A single tryptophan, set in a β-strand, was the landmark of the site on this target, a type II toxin-antitoxin system HicB family antitoxin from Luteibacter. The binder was a nanobody, numbered here sequentially along its chain. All structures and binding effects were computed, not measured.

Target sequence: MQDTIYFVQGFRAADGQRSRFTALPGFACGSADQARHRVETLGATCDGVIAWCQQADLATGEYGAPVLLQRLGNVPDLR

Starting nanobody: QLQLVESGGGLVQPGGSLRLSCAASGFTFSNHDMAWVRQPHGKGLEYIATIYSIGDLTWYSDSVKGRFTISRDNAKNTLYLQMNSLKPEDTAMYYCAKTRRTFSGRPEILYKGQGTQVTVSS

Each round mutated the reference, the best design so far. The first reference, the starting nanobody, could not be placed confidently on the target.

## Round 1: G26N, R101K

G26N with R101K greatly improved predicted binding, and the variant became the reference. A defined pose emerged, with Lys101 in the binder's CDR3 loop lying against target Phe7, Gly26, Phe27 and Trp52 and hydrogen-bonding to Gln9. Binder Asn26 only grazed target Glu62, so lysine seemed the likelier contributor, though neither mutation was isolated.

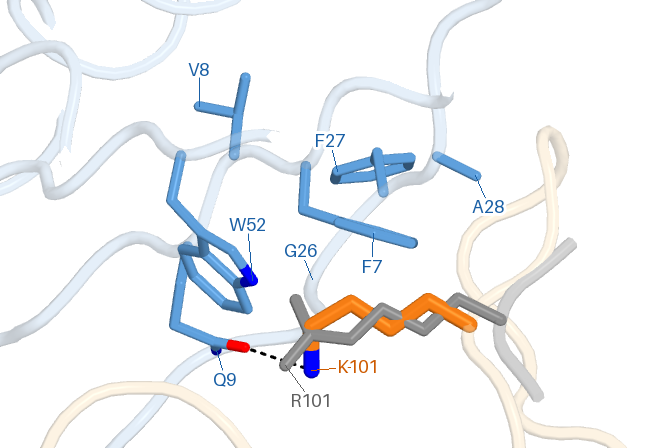
R101K near target Phe7, Gln9 and Trp52, with the old side chain gray, the new orange and target residues blue. Each close-up shows one of several predicted models, with close polar atoms joined by dashes; only those that persist from model to model count as bonds in the text.

## Round 2: N31L, F103V, G105H

Once N31L, F103V and G105H were in the sequence, predicted affinity was far lower. No reliable pose remained. In CDR1, Asn31 had hydrogen-bonded to target Gln54 and the Tyr63 backbone, while binder Phe103 had covered target Ala28 and Cys29. Losing either the amide or the ring could have mattered; binder Gly105 had made little contact.

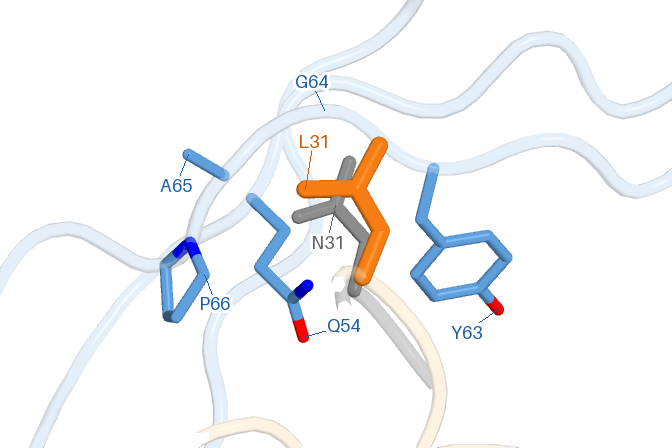
N31L laid onto the earlier pose, near target Gln54 and Tyr63.

## Round 3: K101I

K101I was an affinity-reducing change in the model. Isoleucine kept lysine's packing partners and added target Ala28, but could not hydrogen-bond to Gln9. New contacts from binder Leu57 and Trp59 apparently did not compensate.

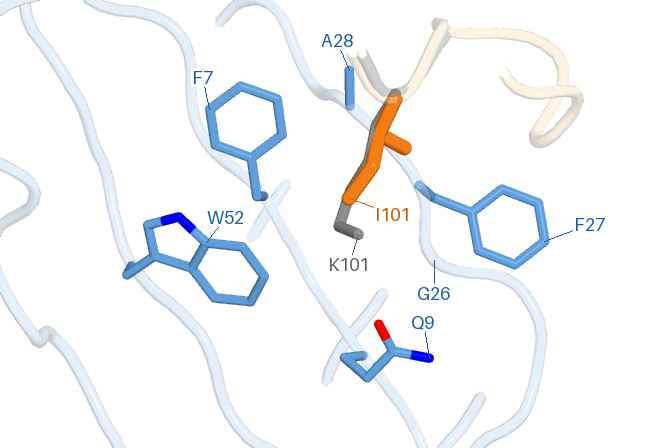
K101I among target Phe7, Gln9 and Ala28.

## Round 4: D56T, L57V, F103Y

D56T, L57V and F103Y weakened predicted binding relative to the reference. In CDR2, the shorter Val57 traded target Leu78 for Ala23, and Thr56 made no lasting contact. Binder Tyr103 added target Gly30. Hydrogen bonds appeared elsewhere, but binder Ser53 lost target Gln54 and binder Ile54 left target Pro66 and Leu68, suggesting a loosened CDR2.

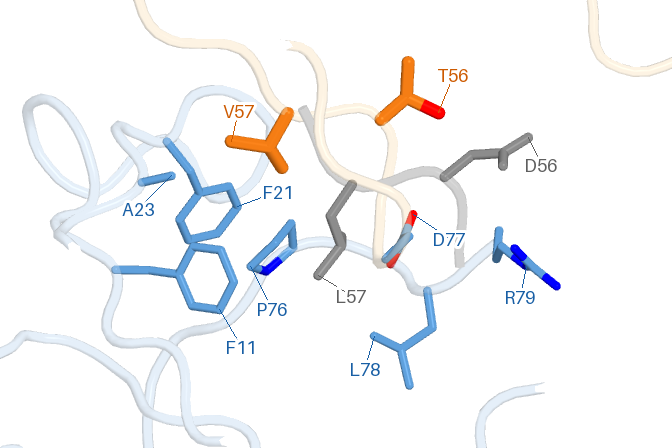
L57V and D56T near target Phe11, Leu78 and Arg79.

## Round 5: K101P

With K101P in place, predicted affinity was far higher, giving a new reference. Proline stayed against target Phe7, Gly26 and Phe27 but gave up Trp52 and Gln9. Binder Tyr52 now reached target Trp52 and hydrogen-bonded to the Gly26 backbone. Proline restricts backbone rotation, so it may have held CDR3 in a shape worth more than lysine's hydrogen bond.

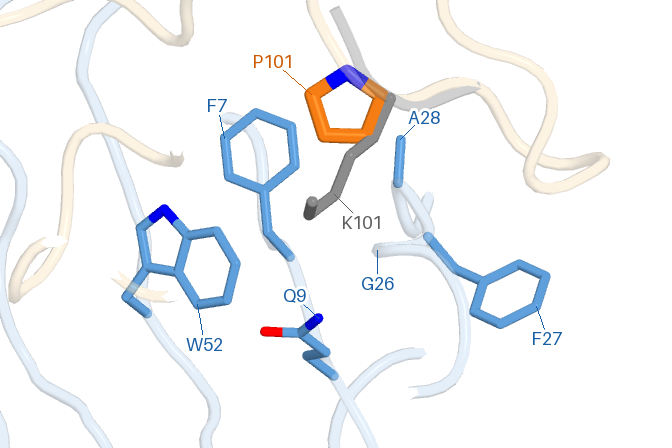
K101P among target Phe7, Gly26, Phe27 and Trp52.

## Round 6: G55L, P101I, F103E

The G55L, P101I and F103E variant sharply reduced modelled affinity. Binder position 55 lost its backbone hydrogen bond with target Arg79, and binder Tyr52 lost its bond to target Gly26. In CDR3, Ile101 added target Trp52, while Glu103 kept only target Ala28. The damage could not be assigned to one mutation.

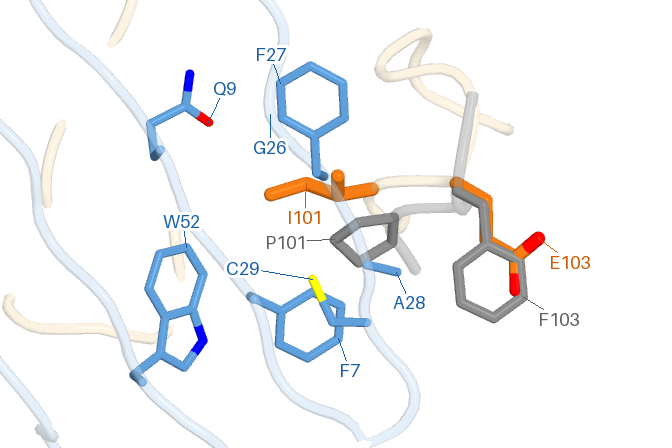
P101I and F103E near target Phe7, Ala28 and Trp52.

## Round 7: Y52L, D56S

Y52L with D56S left predicted binding far weaker. The pose became uncertain. Leucine lacked the ring and hydroxyl with which binder Tyr52 had engaged target Gln9, Gly26 and Trp52, and neutral serine could not replace binder Asp56's salt bridge to target Arg79.

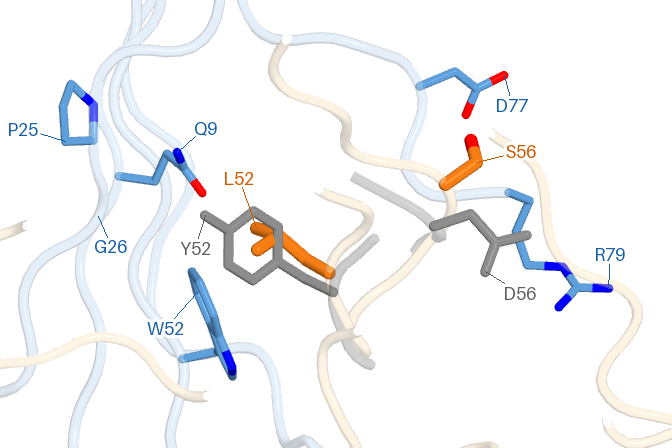
Y52L and D56S near target Gly26, Trp52 and Arg79.

## Round 8: G55L

Once G55L alone was introduced, computed affinity was far lower. The backbone bond to target Arg79 gave way to glancing contacts with Ile50, Leu78 and Arg79, and binder Leu57 lost target Pro76. Glycine's small size and flexibility probably let the two backbones meet.

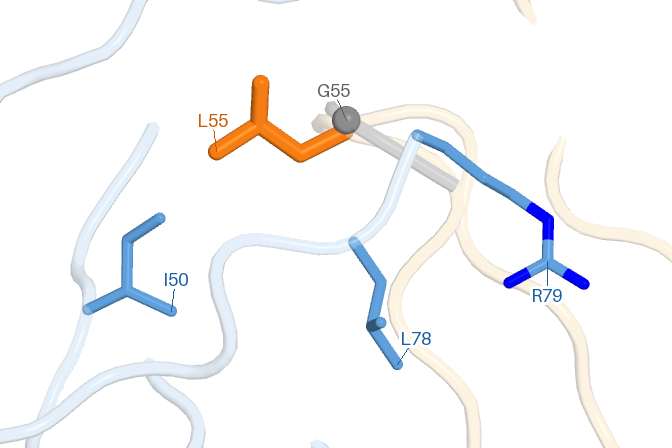
G55L beside target Ile50, Leu78 and Arg79.

## Round 9: N26G, F103M, L110F

Together, N26G, F103M and L110F enhanced predicted affinity and were carried forward. Binder Met103 exchanged packing against target Ala28, Cys29 and Gly30 for light contacts with Phe27, Ala28, Gln34 and Arg38. The binder's restored Gly26 brushed target Glu62, and its Phe110 brushed target Tyr63. These faint contacts did not explain the gain.

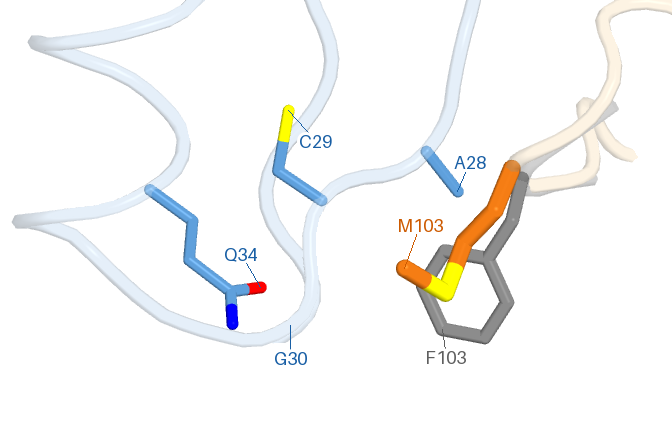
F103M near target Ala28, Cys29, Gly30 and Gln34.

## Round 10: N31V

N31V greatly weakened predicted binding relative to the new reference. The nanobody could no longer be placed reliably. Branched, nonpolar valine could not reproduce asparagine's side-chain hydrogen bond to the target Tyr63 backbone, a likely anchor for CDR1.

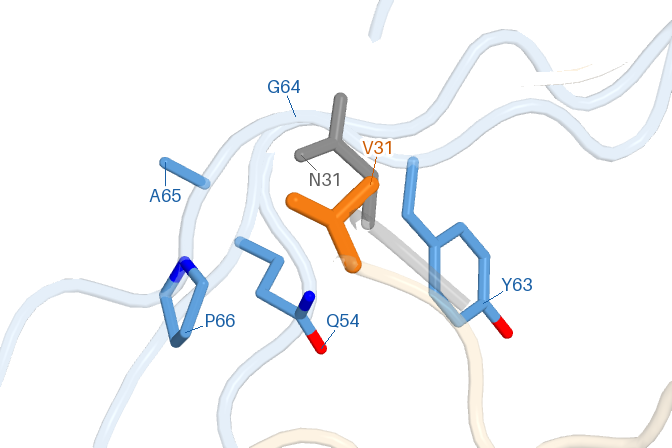
N31V near target Gln54, Tyr63 and Gly64.

## Round 11: F27L, N31D, G55T

With F27L, N31D and G55T present, expected affinity was far lower. Binder position 31 lost its bonds to target Gln54 and Tyr63, and binder Thr55 met target Phe11 and Pro76 instead of pairing with Arg79. Binder position 27 still only skimmed target Glu62. New hydrogen bonds from binder Ser30 and His32 apparently could not offset these losses.

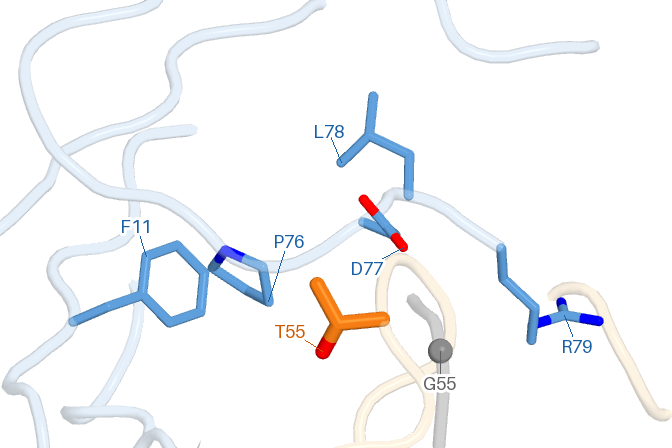
G55T near target Phe11, Pro76 and Arg79, with the old binder laid onto the new pose.

## Round 12: N31D, I54Y, F110L

The combination of N31D, I54Y and F110L reduced predicted affinity. Binder Asp31 kept the backbone bond to target Gln54 but lost the bond to Tyr63, plausibly because aspartate lacks asparagine's donor group. The binder's larger Tyr54 added target Ile50 and Leu78, while its Leu110 remained peripheral.

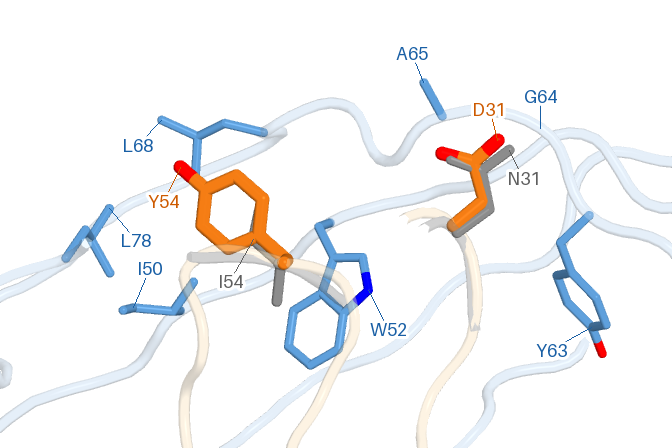
I54Y and N31D near target Ile50, Trp52, Tyr63 and Leu78.

## Round 13: P101I

P101I alone made computed binding much weaker. Isoleucine added target Trp52, but binder Tyr52 switched its hydrogen bond from target Gly26 to Gln9, and binder Ser53 left target Pro66. Proline's benefit therefore seemed to extend into CDR2.

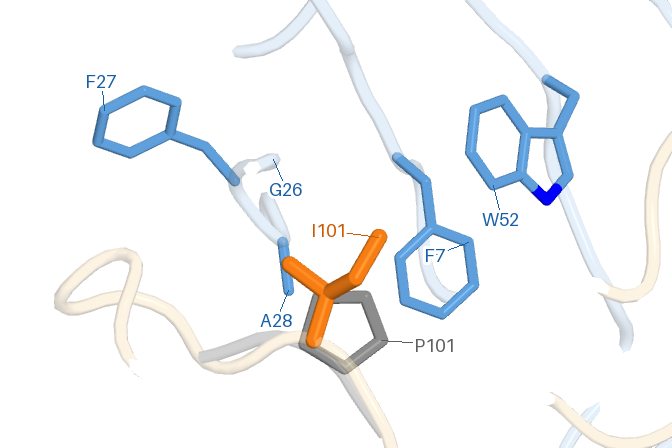
P101I among target Phe7, Gly26 and Trp52.

## Round 14: P101F

Once P101F was made, predicted affinity fell steeply. Phenylalanine exchanged target Phe27 for Ala28, and binder Asp56 lost target Arg79. As with isoleucine, hydrophobic bulk appeared to be no substitute for proline's geometry.

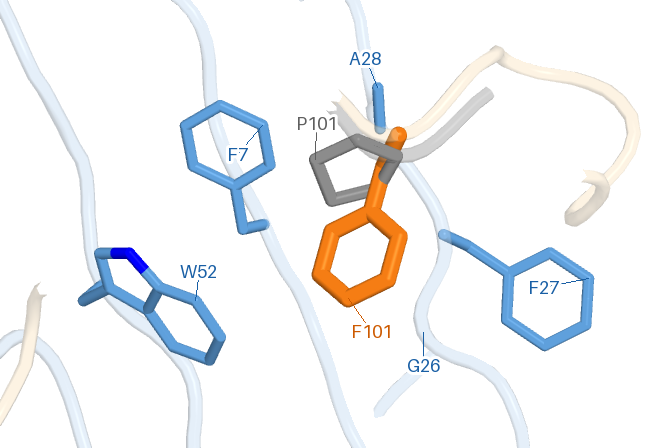
P101F among target Phe7, Phe27 and Ala28.

## Round 15: F27H, T102S

F27H with T102S was strongly affinity-reducing in the model. Binder His27 settled against target Gly61 and Glu62, but binder position 102 lost its backbone bond with target Ala28, and binder Asp56 left target Arg79. Threonine's branching may have kept that CDR3 backbone aligned.

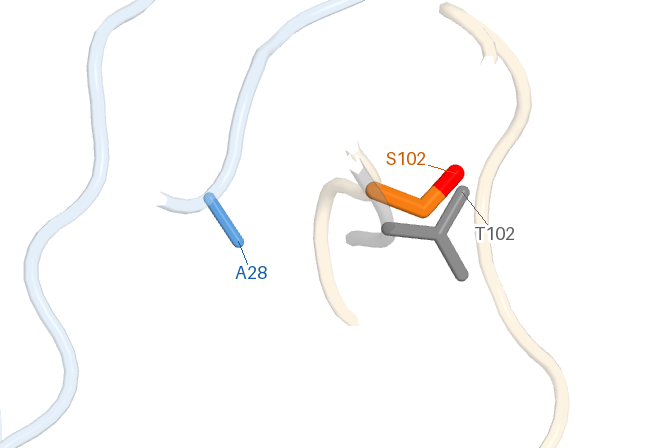
T102S beside target Ala28.

## Round 16: N31I, H32G

N31I and H32G greatly weakened predicted binding. Neither new residue could offer a side-chain hydrogen bond to the target Tyr63 backbone. The pose shifted, and CDR3 lost contacts with target Gly26, Phe27 and Ala28, suggesting that CDR1 had helped orient the whole nanobody.

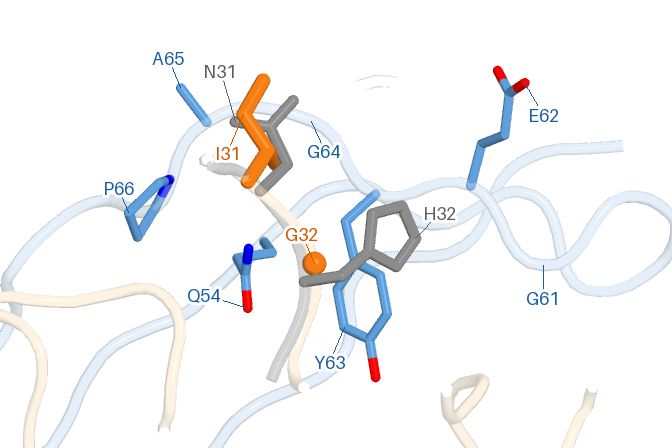
N31I and H32G near target Gln54, Glu62 and Tyr63.

## Round 17: H32L, W59E

With H32L and W59E in the sequence, modelled affinity was far lower. No dependable pose was found. Leucine removed binder His32's means of bonding to the target Tyr63 backbone, while glutamate put a charge where binder Trp59 had covered nonpolar target Leu24 and Pro25. Either could have been responsible.

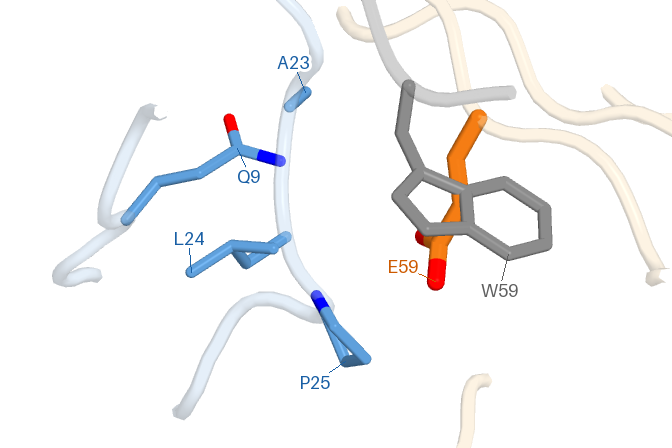
W59E near target Leu24 and Pro25.

## Round 18: Y52F

Y52F was a strongly affinity-reducing change in the prediction. Removing just the hydroxyl left the pose unresolved, suggesting that the bond from binder Tyr52 to the target Gly26 backbone was central to this reference.

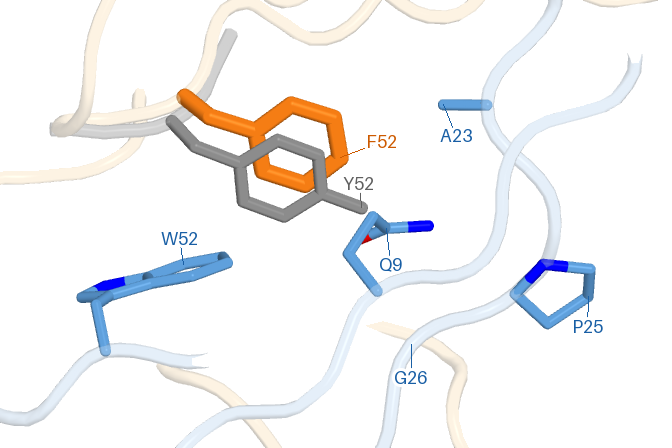
Y52F near target Gln9, Gly26 and Trp52.

## What the target wanted

The best design came from round 9. It differed from the start by R101P, F103M and L110F, and was predicted to bind far better, with a confidently modelled interface.

Final nanobody: QLQLVESGGGLVQPGGSLRLSCAASGFTFSNHDMAWVRQPHGKGLEYIATIYSIGDLTWYSDSVKGRFTISRDNAKNTLYLQMNSLKPEDTAMYYCAKTRPTMSGRPEIFYKGQGTQVTVSS

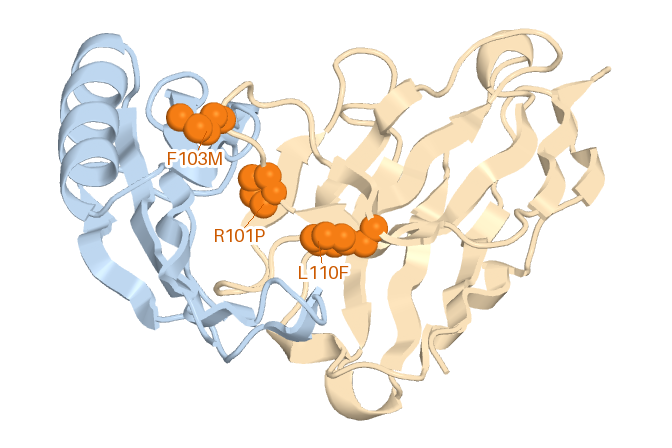
The final complex, with the target pale blue, the binder pale orange and the side chains changed by R101P, F103M and L110F as orange spheres.

The predictions favored a binder that hydrogen-bonded to the target's backbone from all three loops. Its Asn31 and His32 supplied polar side chains for target Tyr63, and its Tyr52 a hydroxyl for target Gly26. Its Gly55 and Thr102 paired backbone to backbone with target Arg79 and Ala28, respectively.

For packing, they favored compact, rigid proline at binder position 101, against target Phe7, Gly26 and Phe27. The binder's hydrophobic Ile54, Leu57 and Trp59 covered patches around target Trp52, Phe11 and Pro25, respectively, though none was mutated alone. The predictions argued against bulk at binder position 55, nonpolar residues at 31, loss of the hydroxyl at 52 and replacement of proline at 101, even where a new side chain touched more of the target.